# Fitting a helical minibinder to a cyclic nucleotide-binding domain-containing protein

The chemical problem at this site is its mixed surface. The target, a cyclic nucleotide-binding domain-containing protein, presents aromatic and aliphatic side chains among acidic and polar ones, mostly on loops. A binder has to cover the greasy parts without stranding polar groups away from water.

Target sequence: MKKVALTEAFASFDEHWSPRLAGELNGQAVKLAKVEGEFVWHQHEDADELFLVTSGELRIEFQHESDVVLQEGEFVIVPQGIEHRPVAENEAKILLFEPSETRNTGNVETEQTRTELKEIE

Starting binder, 76 residues: GKSMKQVLKELEIEIFNSKSKKDVQDIIERFYQEQLGMPKHANVLLFLKEKAKEYVDEGLSFETVRDKILGLIRML

Predicted complex (target, then binder):
Amino acid sequence: MKKVALTEAFASFDEHWSPRLAGELNGQAVKLAKVEGEFVWHQHEDADELFLVTSGELRIEFQHESDVVLQEGEFVIVPQGIEHRPVAENEAKILLFEPSETRNTGNVETEQTRTELKEIE
Amino acid sequence: GKSMKQVLKELEIEIFNSKSKKDVQDIIERFYQEQLGMPKHANVLLFLKEKAKEYVDEGLSFETVRDKILGLIRML
């Protein structure tokens, strides 16, 4: 069991759009990412995804609903199948919570272990 | 057809095992062409294709291009 201090965890990497695994629980992953700019319209067919802003501002655009603007300390859960596009005009630090791909979709016979997310630290 | 999740997982594996900047771009191009019949899939792959071209045009190393593309895939 290890405490994660988010300020220190985010200080350990500089890459944008490069999620780091901070921990796993109950088949779900806690991921940290730094983001800036516009992502692509996409959806997760089989998973809900939580976006929590820890620093900065994140706008999440939707096709059939009003955009959601998240300030520091706010989150939204994007349901499976809902097309969305994250946009950060300036660097935002975010926490993501969603099913672990390694636990649910790993194929030991055909996959190298190096396809796993980079961990914090 | 395959789900976007399956397509992205297969792409991730191939990019992880890529050997050069050209290889990264060729892999993404092939996946993009294979998914043209699925507009939402094709749009995601076009984004990755354009990002790969941007990174290569910036003169980034093979390892940096590969790692940046892997990061984007893992955000999806």
């Amino acid at each position: 069991m290890k405490k994660v201090a988010l300020t220190e965890a985010f200080a350990s990497f500089d890459e944008h759009w490069s999620p780091r695994l901070a921990g796993e629980l109950n088949g779900q992953a806690v991921k940290l990412a730094k983001v800036e700019g516009e992502f692509v319209w996409h959806q997760h067919e089989d998973a809900d995804e939580l976006f929590l802003v820890t620093s900065g501002e994140l706008r999440i655009e939707f096709q059939h609903e009003s955009d959601v603007v998240l300030q520091e300390g706010e989150f939204v859960i994007v349901p499976q199948g809902i097309e969305h596009r994250p946009v950060a005009e300036n660097e935002a630090k975010i926490l993501l919570f969603e099913p672990s791909e390694t636990r649910n979709t790993g194929n030991v016979e055909t996959e190298q272990t190096r396809t796993e997310l980079k961990e914090i630290e | 057809g395959k789900s976007m999740k399956q397509v992205l997982k297969e792409l991730e594996i191939e990019i992880f095992n890529s050997k050069s900047k050209k290889d990264v771009q060729d892999i993404i191009e092939r996946f993009y062409q294979e998914q043209l019949g699925m507009p939402k899939h094709a749009n995601v792959l076009l984004f990755l294709k354009e990002k790969a071209k941007e990174y290569v045009d910036e003169g980034l190393s093979f390892e940096t291009v590969r790692d940046k593309i892997l990061g984007l895939i893992r955000m999806l």

All structures and binding effects here are computed rather than measured, so they may be mistaken. At each step, a script mutates the incumbent, meaning the best design so far, and the variant is compared with it.

## Step 1: R74W and L76Q

Binder Arg74, in helix 4, rests against target Pro19 and Leu117. The binder's terminal Leu76 contacts target Phe39 and His42 and makes a backbone hydrogen bond to His44. The binder bearing R74W and L76Q is predicted to engage the target far less tightly than the incumbent does.

No reliable bound arrangement emerges. Added bulk at 74 or added polarity at 76 could be responsible, but the two cannot be separated. Both are dropped.

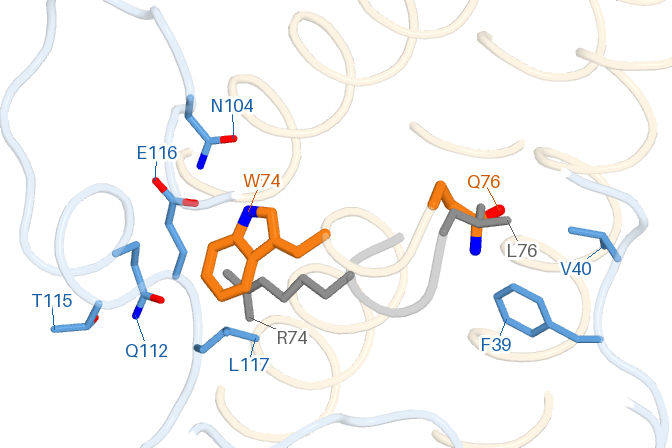
R74W and L76Q with target residues including Phe39, Val40 and Leu117; old side chains are gray, new ones orange and target residues blue. Throughout, dashed lines are the polar contacts of just the one model drawn; the text counts only contacts that most of the models share.

## Step 2: I13H and R74G

Binder Ile13, in helix 1, grazes target Thr115, while Arg74 has its contacts with target Pro19 and Leu117. When you put I13H and R74G into the binder, predicted affinity roughly holds.

His13 settles against target Thr105, and Gly74 retains only faint contacts. Binder Glu12 and Phe16 now reach target Glu116, and binder Lys40 forms a salt bridge with target Glu83. Either the arginine is dispensable or these gains offset its loss. Neither mutation is kept.

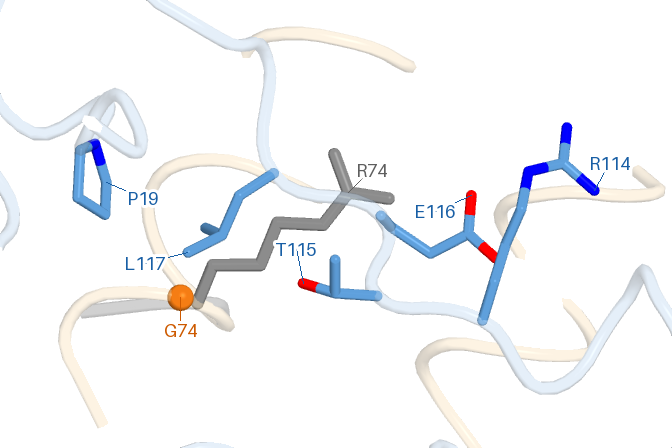
R74G with target Pro19 and the stretch from Arg114 to Leu117.

## Step 3: F47W

Binder Phe47, in helix 3, lies against target Phe39 and Val40. The prediction for F47W: probably a better binder.

Trp47 has the same partners, and its larger ring plausibly covers more of their hydrophobic surface. The gain comes even though binder Leu72 loses its backbone hydrogen bond with target Trp17. F47W is carried forward.

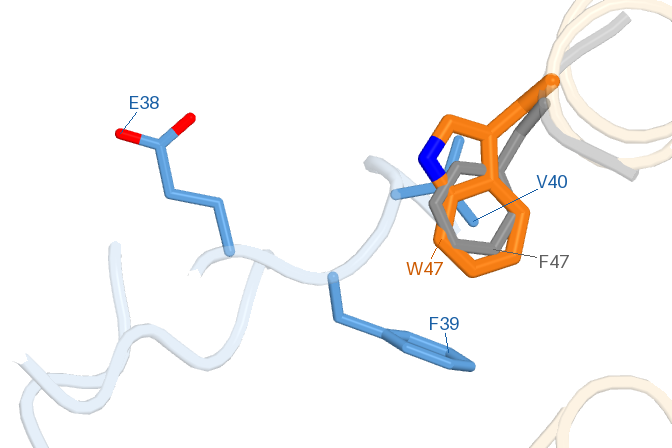
F47W with target Glu38, Phe39 and Val40.

## Step 4: V44A

Binder Val44, a turn away in helix 3, only brushes target Val40, Trp41 and His42. With V44A, the binder is expected to engage less tightly than the incumbent.

Ala44 keeps just a light touch on Val40. The valine's methyl groups may help fill the edge of the hydrophobic patch, so even glancing contacts can be worth having. Val44 stays.

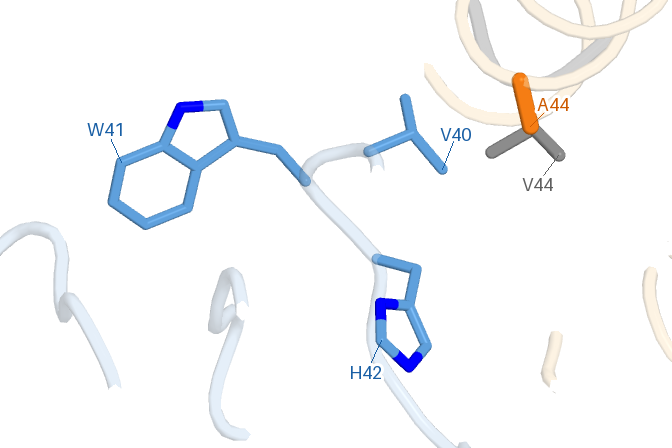
V44A with target Val40, Trp41 and His42.

## Step 5: W47V

Binder Trp47 covers target Phe39 and Val40. When you introduce W47V, computed affinity falls sharply.

The variant cannot be placed on the target with confidence. Valine is hydrophobic, but it is probably too short to span the surface that either aromatic ring reaches. Trp47 stays.

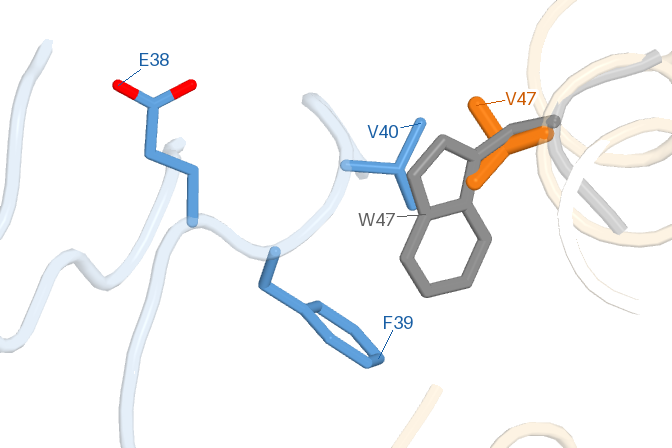
W47V laid onto the incumbent's pose, with target Glu38, Phe39 and Val40.

## Step 6: M75Q

Binder Met75, in helix 4, nestles among target Trp17, Pro19, Ala33, Phe39 and Leu96. The forecast for M75Q: probably a much worse binder.

There is no trustworthy pose to inspect. Glutamine is about as long as methionine, but its amide would presumably give up water in a nonpolar pocket that offers few hydrogen bonds in return. Met75 stays.

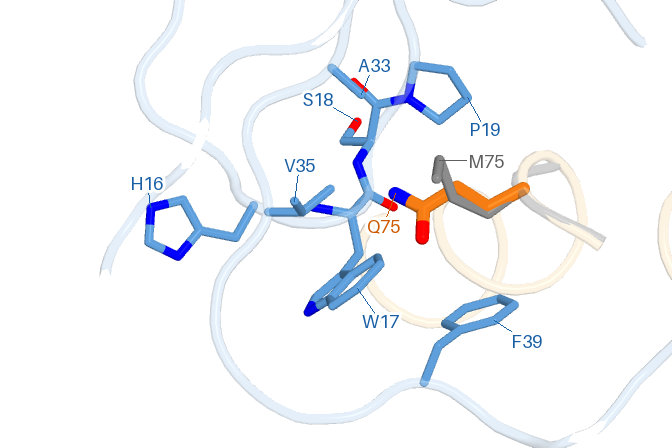
M75Q laid onto the incumbent's pose, with target residues including Trp17, Pro19, Ala33 and Phe39.

## Step 7: W47I

This mutation again replaces binder Trp47, which sits on target Phe39 and Val40. The binder bearing W47I is modelled as engaging far less tightly than the incumbent.

It too lacks a dependable pose and is discarded. Across Phe, Trp, Val and Ile, the pattern suggests a need for a broad aromatic face. Beta branching, which helices tend to accommodate less well, may add to the cost.

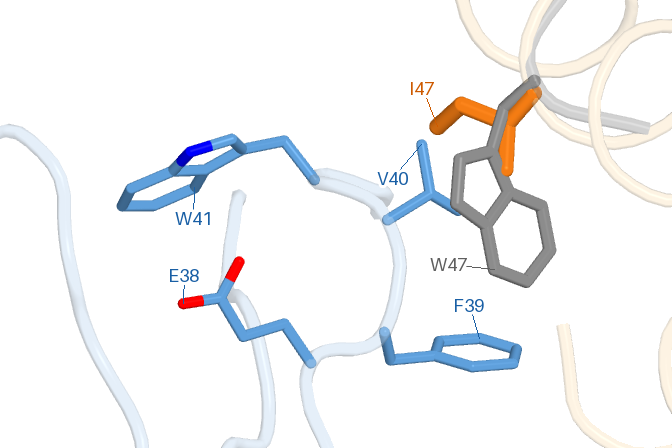
W47I laid onto the incumbent's pose, with target Glu38 through Trp41.

## Step 8: E12S

Binder Glu12, in helix 1, leans on target Thr115 and sits near another negative charge, target Glu101. When you put in E12S, predicted affinity falls.

Ser12 removes the like-charge pairing but hardly reaches Thr115. The lost packing, perhaps along with serine's weaker helix preference, seems to outweigh any electrostatic relief. Glu12 stays.

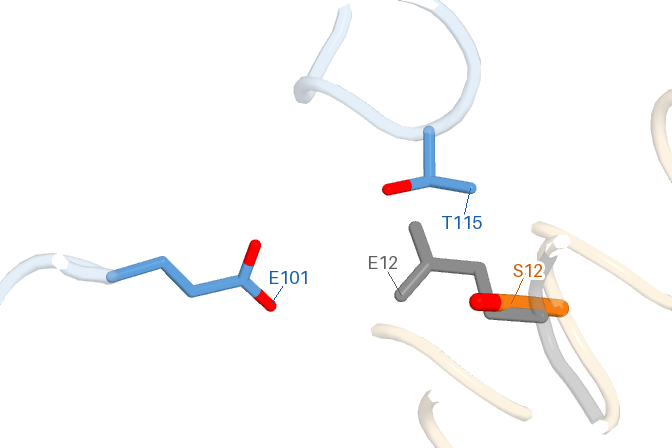
E12S with target Glu101 and Thr115.

## Step 9: K9R

Binder Lys9, in helix 1, forms salt bridges with target Glu101 and Glu109 and a hydrogen bond to Thr115. The computed verdict on K9R: probably a neutral change.

Arg9 keeps only the Glu101 bridge, which suggests that a positive charge near that residue matters more than the other contacts. The incumbent keeps its lysine.

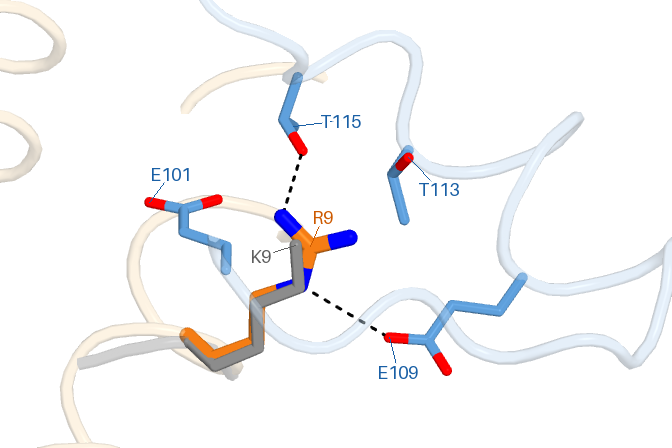
K9R with target Glu101, Glu109, Thr113 and Thr115.

## Step 10: M4R and G71Y

Binder Met4, in helix 1, skims target Glu45, and binder Gly71, in helix 4, lies just within reach of target Trp17, Ser18 and Pro19. With M4R and G71Y, the binder is predicted to engage far less tightly than the incumbent.

No convincing complex results, and both are dropped. A tyrosine may not fit where glycine lets the helix approach the target, although the arginine could also contribute.

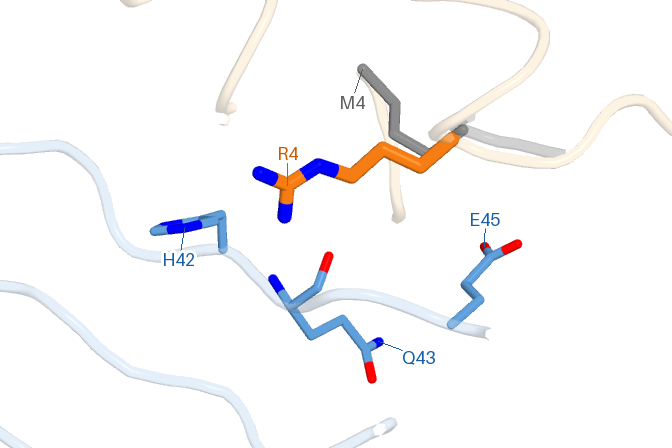
M4R laid onto the incumbent's pose, with target His42, Gln43 and Glu45.

## Step 11: M38R and F62H

Neither binder Met38, in a loop, nor binder Phe62, in helix 4, touches the target consistently. When you add M38R and F62H, predicted affinity rises.

The new residues make no lasting target contact either, so the contacts do not explain the result. Both mutations are carried forward, with no way to credit one over the other.

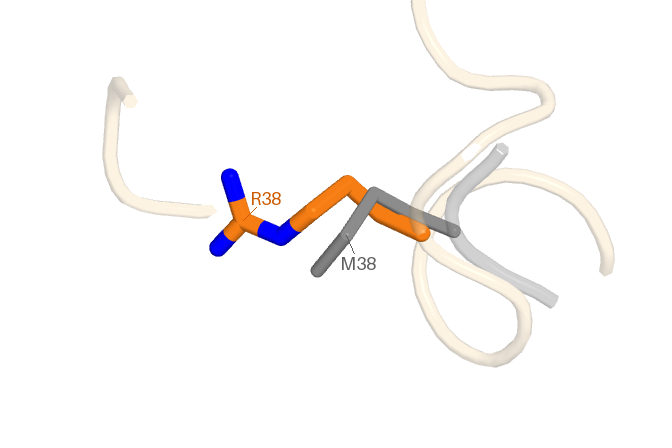
M38R, with no target residue close enough to be drawn.

## Step 12: L76P

Binder Leu76 sits against target Phe39 and His42, with its backbone hydrogen bonded to His44. The prediction for L76P: probably a much worse binder.

Pro76 instead contacts target Leu96 and Glu98, and its backbone bond moves to His42. Binder Asp67 also gains a salt bridge with target Lys118. Proline's rigid ring likely reseats the terminus, and the new contacts apparently cannot replace the old ones. Leu76 stays.

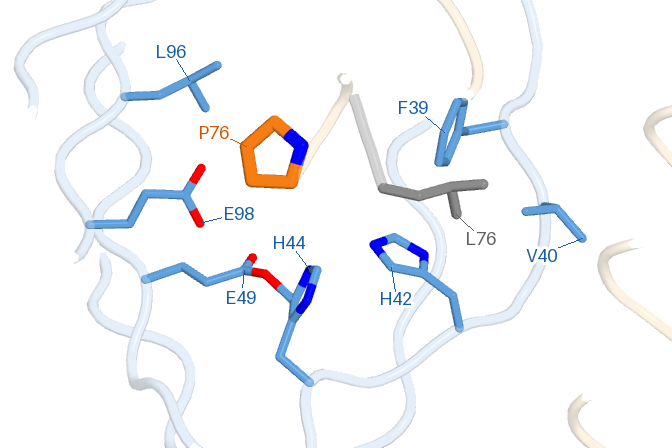
L76P with target residues including Phe39, His42, His44, Leu96 and Glu98.

## Step 13: F16W and M75Y

Binder Phe16, in helix 1, rests on target Thr115, while binder Met75 fills the pocket between target Trp17 and Phe39. The binder bearing F16W and M75Y is expected to engage far less tightly than the incumbent.

Trp16 spreads over target Thr113, Arg114 and Thr115, and Tyr75 keeps methionine's partners while adding target Val35. More contacts need not mean a better fit. Tyrosine may crowd the pocket or bury its hydroxyl, or tryptophan may disturb the loop. Neither is kept.

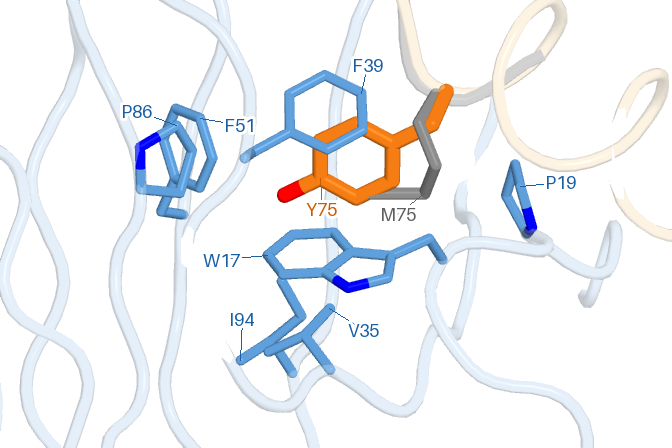
M75Y with target residues including Trp17, Pro19, Val35 and Phe39.

## Step 14: M4I

Binder Met4 has only its glancing contact with target Glu45. When you introduce M4I, modelled affinity falls.

Ile4 has no stable target partner, while binder Ile13 gains packing against target Thr115. These small shifts do not clearly account for the loss. Met4 stays.

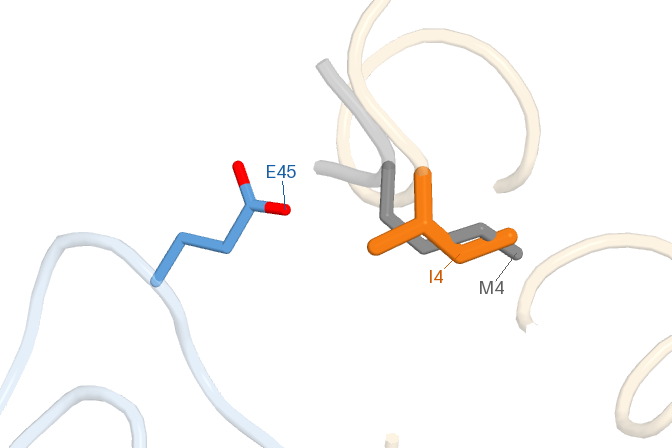
M4I with target Glu45.

## Step 15: E12N

Binder Glu12 still lies against target Thr115, close to target Glu101. The forecast for E12N: probably a worse binder.

Asn12 loses steady contact with the target. Like serine, asparagine is shorter and less helix-friendly than glutamate, which supports the idea that reach or helix stability outweighs the charge penalty. Glu12 stays.

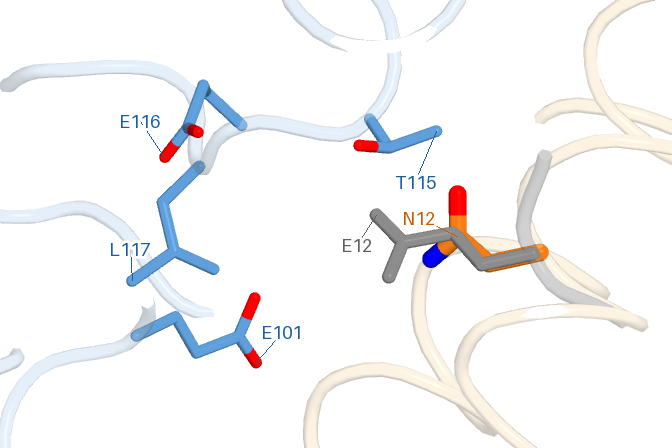
E12N with target Glu101, Thr115, Glu116 and Leu117.

## Step 16: L72F

In the incumbent, binder Leu72 in helix 4 contacts target Trp17. The binder bearing L72F is predicted to engage the target more tightly.

Phe72 touches both Trp17 and target Phe39, plausibly bridging the aromatic residues that flank binder Met75. L72F is carried forward.

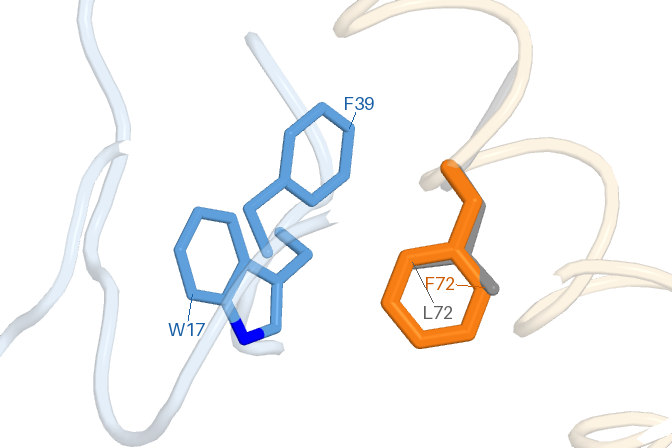
L72F with target Trp17 and Phe39.

## The resulting design

The best design overall carries M38R, F47W, F62H and L72F. It is predicted to bind far better than the starting design, and its interface is modelled with confidence.

Final sequence: GKSMKQVLKELEIEIFNSKSKKDVQDIIERFYQEQLGRPKHANVLLWLKEKAKEYVDEGLSHETVRDKILGFIRML

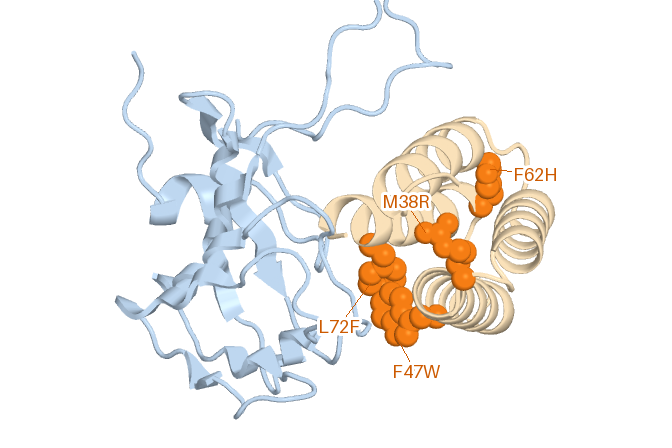
The whole final complex, with the target pale blue, the binder pale orange and side chains that differ from the start as orange spheres.

## What this target wants

The predictions favor a hydrophobic cluster around target Phe39 and Trp17. On the binder, that means a broad aromatic at 47, preferably tryptophan, along with phenylalanine at 72, flexible nonpolar methionine at 75 and leucine at 76. Val44 appears to support the edge.

Along binder helix 1, they favor keeping a positive residue at 9 opposite target Glu101, Glu12 against target Thr115, and Met4. Binder Phe16 and Asn17 contact target Gln112, though their individual worth is untested. Binder Arg74 looks negotiable, at least alongside I13H, and Arg38 and His62 are favored as a pair away from the interface.

The predictions argue against beta-branched aliphatics at 47, a polar amide at 75, proline at 76, and short polar residues at 12, even when they remove a like-charge pairing. Tyrosine at 71 or 75, tryptophan at 16 or 74, arginine at 4 and glutamine at 76 also deserve caution, though each appears only in a double mutant.